# Side-chain replacements in a nanobody directed at a DUF1476 family protein

## The target and its site

The target is a DUF1476 family protein from the Rhizobium/Agrobacterium group. The site is largely helical and mixes hydrophobic side chains with basic and acidic ones. Every structure and binding outcome here comes from computation, not experiment.

Target sequence: MITLHDRALALENRFAYEEGEQFRATARRNKLIGLWAGQLLGKSNPIAYAEEFAAWAVEHHDDKAMTARLRSEFAAAALVLDEQDLATRMREMLLETLAEMRAP

Starting nanobody (VHH): EVQLLESGGGEVQPGGSLRLSCAASGFTVSRSRMHWYRQAPGKQREWVSTISSTGFISYAESVKGRFTISRDNAKNTLYLQMSSLRAEDTAVYYCARSDAETLLPDVWGQGTLVTVKP

Predicted starting complex, target first:
């Protein structure tokens, strides 16, 4: 028979695992967005841009902040940011990273 | 030793088709995030398409509907089927693999030239 303590511990562990997984998936998604954006912005080193963008995103933990930064950078470069496309990519890349993390 | 070798480039008329191949060794294509990039003369390398390790596919807007990325797990090979080719598709095409930890391209092939002649 599973005790109330055993059930509480199992729920706690599942919650901690799911929160960690979501955080890691979001961090991976943000790096992929950074790579995509760096390529569109014409950065000479899009890989270095993606690494810097991902590090910046760790401290902001906010999709709105990410969108605002990219809006500003595209405007400064005299480039058009398709925000509908960005929103779609952000959603799809999160699903991609979750699927990749869960793969056997 | 990890290697990527592109082939299938050549000259083609506008509206024509080509299939590019990227033979991989030293790792498994079907378990890797793989990409196609291209570089036109005098321009920076441009992302074309990606297939993730779990089969998610994405394309640059400029090629969407004309190019198809795929892989053949038995041959450990990545493909790019190009159709409705235009002059602006003239470039050296590269395949690349992303590192699983960093998610960033870390292995590149030497490229194959595609020329779309008027």
């Amino acid at each position: 028979m599973i005790t109330l303590h055993d059930r509480a511990l199992a729920l706690e562990n599942r919650f901690a695992y799911e929160e960690g997984e979501q955080f890691r998936a979001t961090a991976r998604r943000n790096k992929l967005i950074g790579l995509w954006a760096g390529q569109l912005l014409g950065k000479s080193n899009p890989i270095a841009y993606a690494e810097e963008f991902a590090a910046w995103a760790v401290e902001h933990h906010d999709d709105k902040a990410m969108t605002a930064r990219l809006r500003s950078e595209f405007a400064a470069a005299a480039l058009v940011l398709d925000e509908q496309d960005l929103a779609t990519r952000m959603r799809e890349m999160l699903l991609e990273t979750l699927a990749e993390m869960r793969a056997p | 030793e990890v290697q990527l070798l592109e082939s299938g480039g050549g000259e083609v008329q506008p509206g024509g088709s080509l299939r590019l191949s990227c033979a991989a060794s030293g790792f498994t294509v079907s378990r890797s995030r793989m990409h196609w990039y291209r570089q036109a003369p005098g321009k920076q390398r441009e992302w074309v398409s990606t297939i993730s390790s779990t089969g998610f596919i994405s394309y640059a807007e400029s090629v969407k509907g004309r190019f198809t990325i795929s892989r053949d797990n038995a041959k450990n090979t990545l493909y790019l089927q190009m159709s409705s080719l235009r002059a602006e598709d003239t470039a050296v095409y590269y395949c690349a693999r992303s590192d699983a930890e960093t998610l960033l391209p870390d292995v590149w092939g030497q490229g194959t030239l595609v020329t779309v002649k008027p």

Residues are numbered sequentially along each chain, not by an antibody scheme. In the starting model, the binder's CDR3 loop lies against target R28, K31, L32, L35, I47 and E51, while CDR1 and CDR2 reach the helix carrying target L95, E96, A99 and E100. The framework meets target Q39, G42 and R89. Each step modifies the running best, initially the starting design, and replacements carry forward only where stated.

## The CDR3 loop and CDR1

Step 1 makes L103D, replacing a CDR3 leucine that rests against target R28 and L32. The prediction for L103D is a large setback. No reliable bound arrangement emerges. Aspartate might seem a suitable partner for arginine, but it probably cannot replace the nonpolar contact with target L32.

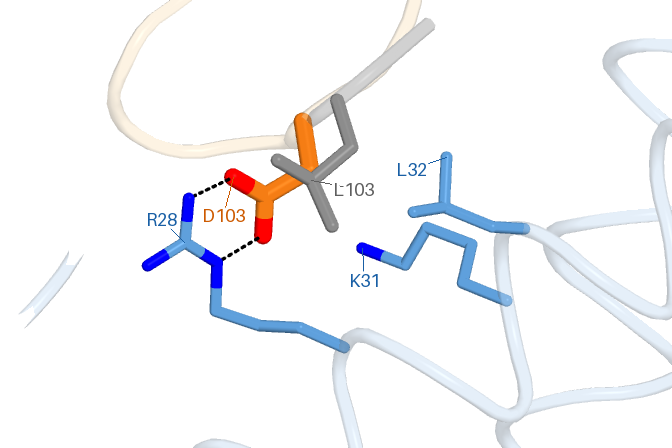
L103D beside target R28, K31 and L32, with the old side chain in gray, the new one in orange and target residues in blue. Throughout, dashed lines are the polar contacts of just the one model drawn; some don't hold up in repeat predictions, and the text doesn't count them.

Step 2 makes R33T/T102A. Binder R33 touches target L32 and forms salt bridges with E96 and E100, while binder T102 has a backbone hydrogen bond to target K31. Modelled with the target, this variant is seemingly a much weaker binder, and its placement is uncertain. Loss of the salt bridges is a plausible cause, although the step does not separate the replacements.

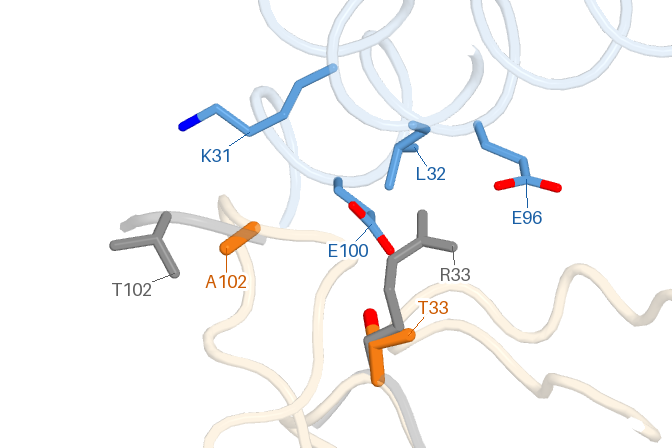
R33T/T102A laid onto the earlier design's pose, with target K31, L32, E96 and E100.

Step 3 makes L103W/L104W. Binder L103 contacts target R28 and L32, and binder L104 sits among target K31, L35, I47 and E51. With this pair, predicted binding gets much worse. The model finds no convincing complex, perhaps because adjacent indole rings are too bulky here, though either one alone could be responsible.

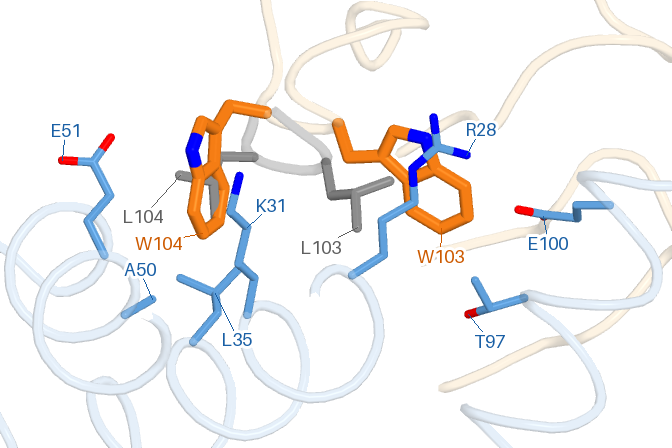
L103W/L104W among target residues including R28, K31, L35, E51 and E100.

Step 4 makes L104G, removing the side chain that meets target K31, L35, I47 and E51. Against the running best, L104G likely wins on predicted binding, and it is carried forward.

The glycine only grazes target I47, and the nanobody shifts. Binder T54 gains packing with target E96, and binder F56 with target T88 and R89. Binder R33 and S53 lose their polar links to target E100, and binder Y37 its hydrogen bond to target Q39. A more flexible loop may allow a better overall fit, but these mixed changes do not clearly explain the gain.

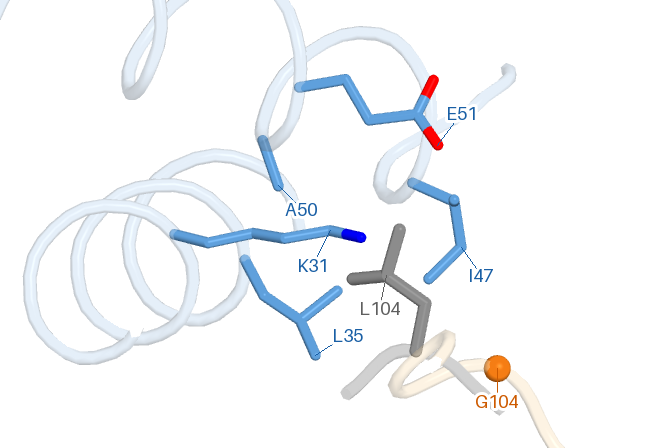
L104G with target K31, L35, I47, A50 and E51.

Step 5 makes T102R/L103M in the L104G design. Here binder T102 only brushes target K31 and I47, while binder L103 lies against target K31, L32 and L35. The computed result is a large setback, with no dependable pose. The arginine may be repelled by target K31, or methionine may fit less well than leucine, and the effects cannot be told apart.

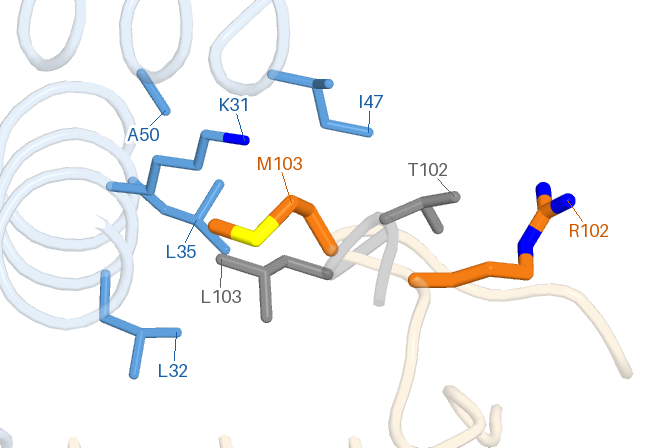
T102R/L103M near target K31, L32, L35, I47 and A50.

Step 6 returns to L103D, now with glycine next door and the leucine contacting target K31, L32 and L35. The modelled variant appears to be a far weaker binder. It again cannot be placed with confidence, suggesting that a short, charged side chain suits this leucine-lined patch in neither background.

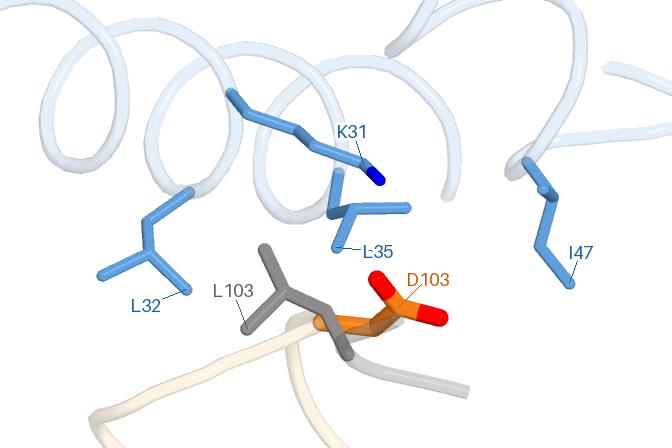
L103D with target K31, L32, L35 and I47.

## Contacts across the three loops

Step 7 makes T54F in CDR2, where the threonine hydrogen-bonds to target E92 and packs against E92 and E96. With T54F, predicted binding gets worse. The ring lies on target E96 and A99, and binder S53 gains a backbone hydrogen bond to target E96. These additions apparently do not make up for the lost contact with target E92.

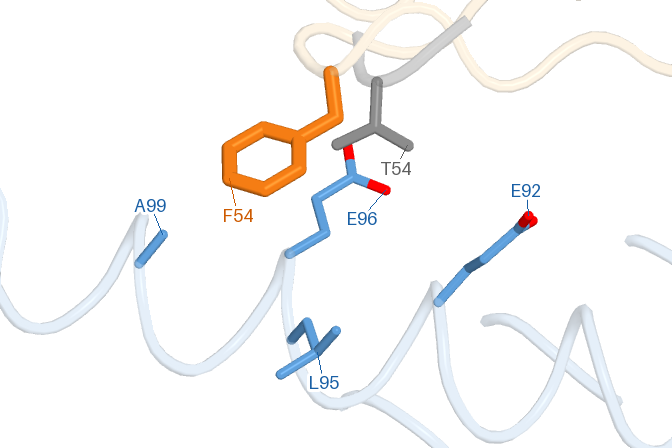
T54F beside target E92, L95, E96 and A99.

Step 8 makes T102L, at a threonine in only light contact with target K31 and I47. Against the running best, T102L is expected to lose on binding. The leucine makes a backbone hydrogen bond to target R28, and binder A100 meets target E100. However, binder L103 leaves target L32, and binder R33 approaches the similarly charged target R28. The cost may therefore come from disturbing neighbouring contacts.

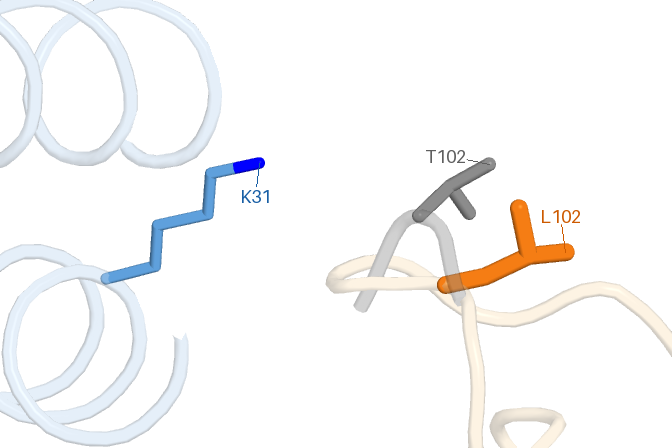
T102L next to target K31.

Step 9 makes R33N, replacing the arginine that touches target L32 and pairs with target E96. The predicted outcome is a large setback, and the complex is no longer well defined. This step isolates position 33: asparagine is short and neutral, so it probably cannot both cover the leucine and reach the glutamate.

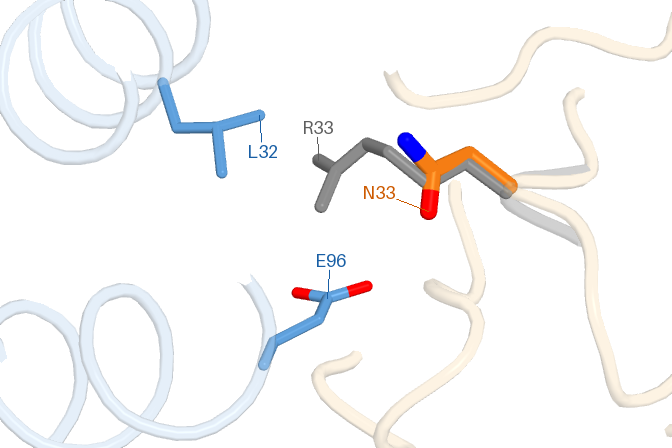
R33N laid onto the earlier design's pose, with target L32 and E96.

Step 10 makes L103Y, at the leucine lying against target K31, L32 and L35. In the modelled complex, this variant is seemingly a weaker binder. Tyrosine keeps contact with target K31 and L32 and adds a hydrogen bond to E100, but no longer packs against L35. The new polar contact seems to be worth less than leucine's hydrophobic fit.

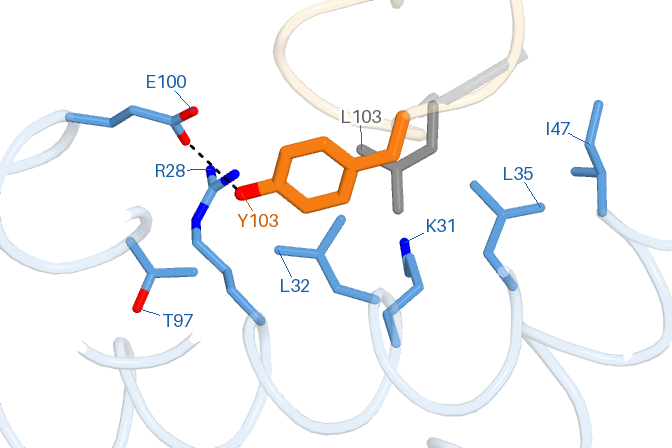
L103Y among target residues including K31, L32, L35 and E100.

Step 11 makes R33K/I57Q. Binder R33 contacts target L32 and E96, and binder I57 has a backbone hydrogen bond to target R89. With these replacements, computed binding gets much worse, and no trustworthy pose results. Keeping a positive charge at position 33 is not enough in this pair. Arginine's reach and broad guanidinium group may matter, but I57Q could also be responsible.

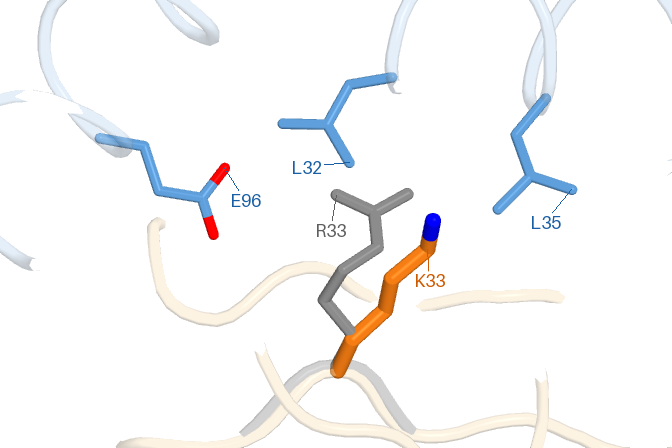
R33K laid onto the earlier design's pose, with target L32, L35 and E96.

Step 12 makes L103W alone, again replacing the contact with target K31, L32 and L35. Against the running best, L103W is predicted to lose by a wide margin. The nanobody has no settled position on the target. Together with the milder loss for tyrosine, this suggests that the patch has limited room for large rings.

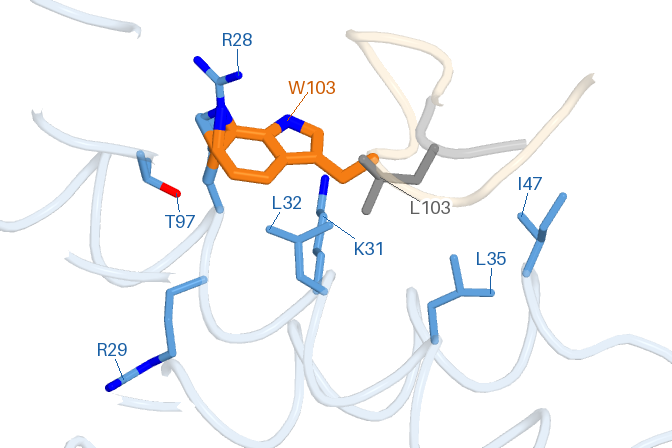
L103W among target residues including R28, K31, L32, L35 and I47.

## The CDR2 face and the far end of CDR3

Step 13 makes F56N/Y59W. Binder F56 packs against target T88, R89 and E92, while binder Y59 just reaches target L40. In the prediction, the pair is a large setback. Asparagine retains only marginal contact with target E92, the tryptophan still only skims target L40, and binder S53 gains a hydrogen bond to target E100. Lost phenyl packing is a likely cause, although Y59W may contribute.

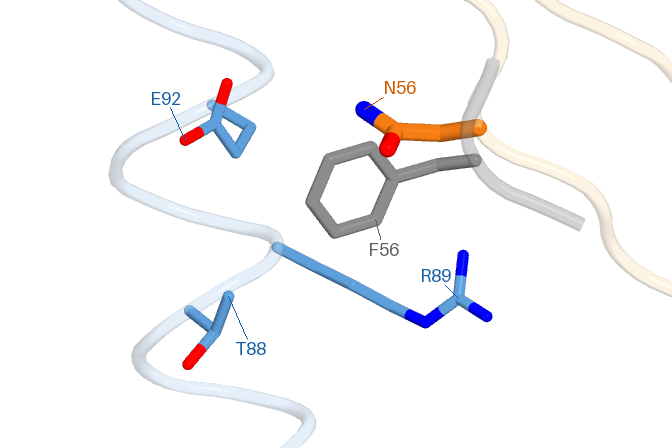
F56N beside target T88, R89 and E92.

Step 14 makes D106S, at a CDR3 aspartate with no persistent target contact. The modelled variant is seemingly a stronger binder, and D106S joins L104G in the running best.

The serine makes no lasting contact either. Elsewhere, binder D99 gains a backbone hydrogen bond to target R28 and binder A100 packs against target E100, although binder R33 moves near the positive charge of target R28. The benefit is presumably indirect, through the loop's shape or charge.

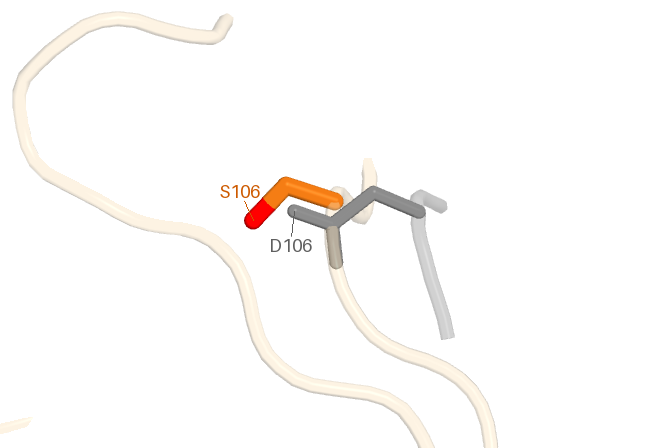
D106S, with no target residue close enough to be drawn.

Step 15 makes T54L/G104L. At this point binder T54 only grazes target E92, as binder G104 does target I47. With this pair, predicted binding gets better. Both replacements are kept, which returns position 104 to its starting residue.

The pose shifts again. Binder L54 lies on target L95, E96 and A99, and binder L104 recovers target K31, L35, I47 and E51. Binder R33 regains its salt bridge to target E100 and moves clear of R28, while binder Y37 packs against and hydrogen-bonds to target Q39. Binder S53 loses a hydrogen bond to target E96, and binder F56 leaves target T88.

The leucines plausibly anchor separate hydrophobic patches, but neither can be credited alone. Since removing binder L104 is favorable in step 4, its value probably depends on the surrounding sequence and pose.

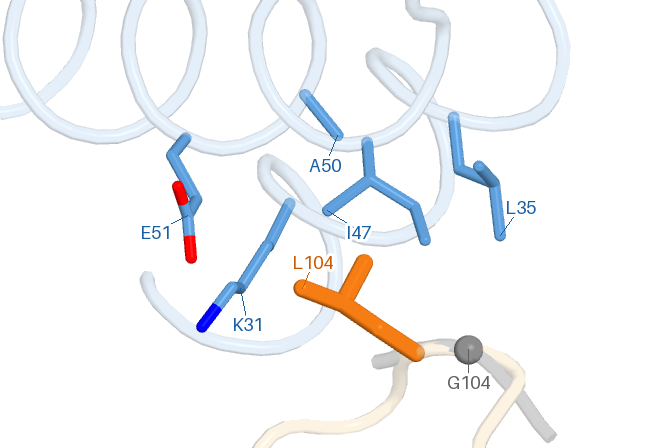
G104L with target K31, L35, I47, A50 and E51.

## CDR2 positions 56 and 57

Step 16 makes F56K, at a ring that now rests on target E92, L95 and E96. Against the running best, F56K likely loses heavily on modelled binding. Lysine packs against target E92 and forms a salt bridge with it, but gives up L95 and E96. In the framework, binder W47 loses target W36 and L40, and binder Q44 trades a hydrogen bond to the target K43 backbone for contact with S44. An ion pair apparently cannot substitute for the ring's broad packing.

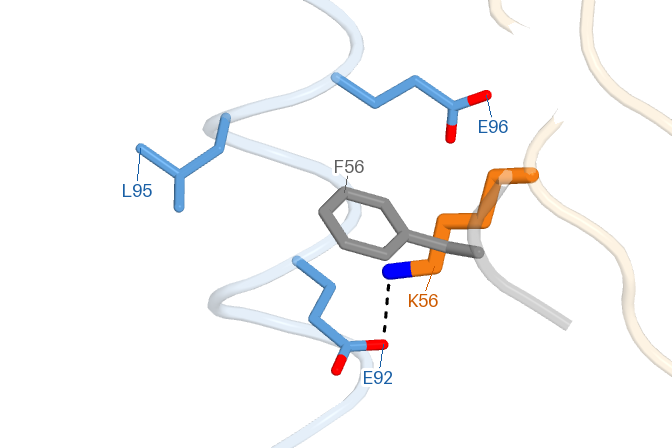
F56K beside target E92, L95 and E96.

Step 17 makes F56Y, adding a hydroxyl to the same ring over target E92, L95 and E96. The computed outcome is a setback. Tyrosine holds on to target E92 and L95 but not E96. The ring probably preserves much of the fit, while the hydroxyl may displace it or be costly to bury.

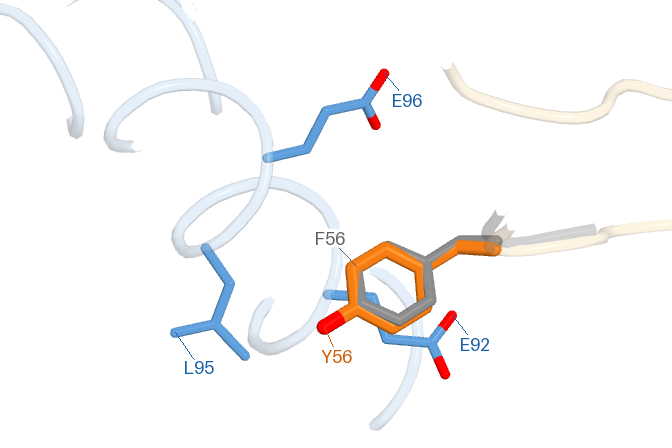
F56Y with target E92, L95 and E96.

Step 18 makes I57F, at an isoleucine now in only slight contact with target R89. Modelled in the complex, the variant seems about the same as a binder, so the running best is unchanged. The phenylalanine makes a backbone hydrogen bond to target R89, as isoleucine does in an earlier design, suggesting that neither side chain contributes much directly.

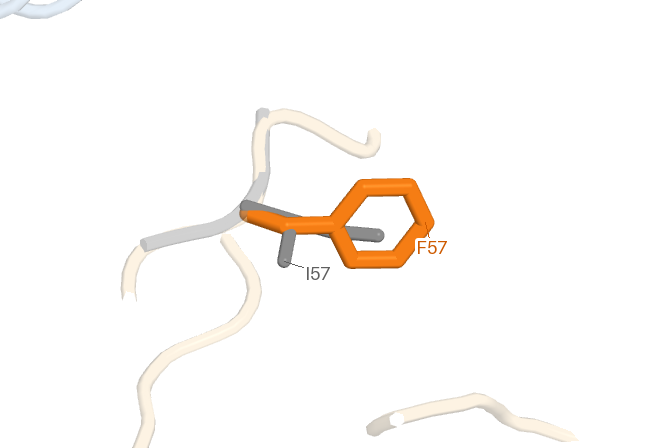
I57F, with no target residue near enough to be shown.

Step 19 makes F56S, removing the ring that covers target E92, L95 and E96. With F56S, expected binding gets much worse. Serine touches and hydrogen-bonds to target E96 but leaves E92 and L95. Binder Q44, W47 and S58 also lose contacts with target K43, L40 and R89, respectively. As with lysine, the distant losses suggest that the ring helps seat the whole nanobody.

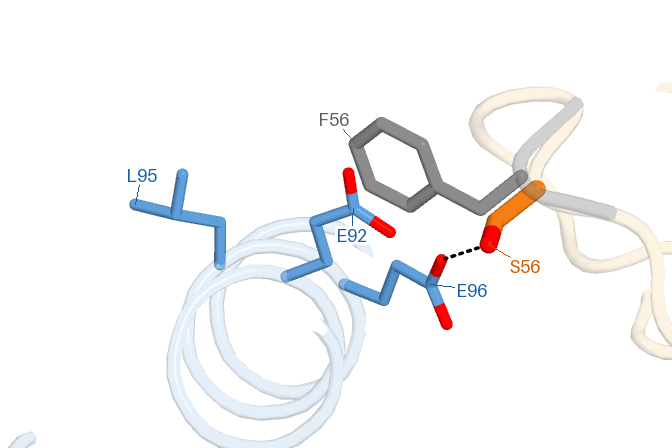
F56S next to target E92, L95 and E96.

## The complete interface

The best design overall comes from step 15 and differs from the start by T54L/D106S. It is predicted to bind far better than the starting nanobody, and its interface is modelled with confidence.

Final sequence: EVQLLESGGGEVQPGGSLRLSCAASGFTVSRSRMHWYRQAPGKQREWVSTISSLGFISYAESVKGRFTISRDNAKNTLYLQMSSLRAEDTAVYYCARSDAETLLPSVWGQGTLVTVKP

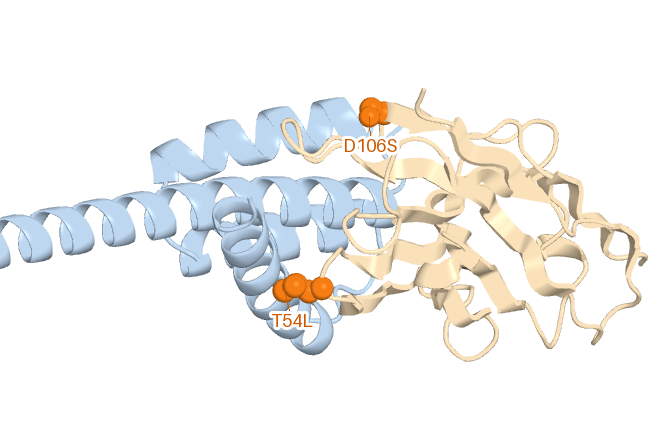
The final complex, with the target in pale blue, the binder in pale orange and the T54L/D106S side chains as orange spheres.

The predictions favor a binder that covers the target's exposed leucines and pairs with the glutamates beside them. Binder positions 33, 56 and 103 give the clearest guidance. Arginine at 33 spans target L32, E96 and E100. Phenylalanine at 56 covers target E92, L95 and E96, where even tyrosine falls short. Leucine at 103 fits against target R28, K31 and L32 better than the acidic or aromatic alternatives tried.

Leucines at binder positions 54 and 104 are favored as a pair, in a design with serine instead of aspartate at 106, while position 57 accepts isoleucine or phenylalanine. The modelled framework adds support that no step tests directly: binder Y37 and W47 sit around target Q39, binder Q44 bonds to the backbone of target G42 and K43, and binder K64 pairs with target D85.

The predictions argue against a short neutral residue at binder position 33, an acid or a large ring at 103, and a polar or charged side chain in place of the ring at 56. At positions 56 and 103, a new hydrogen bond or salt bridge does not appear to repay lost hydrophobic packing.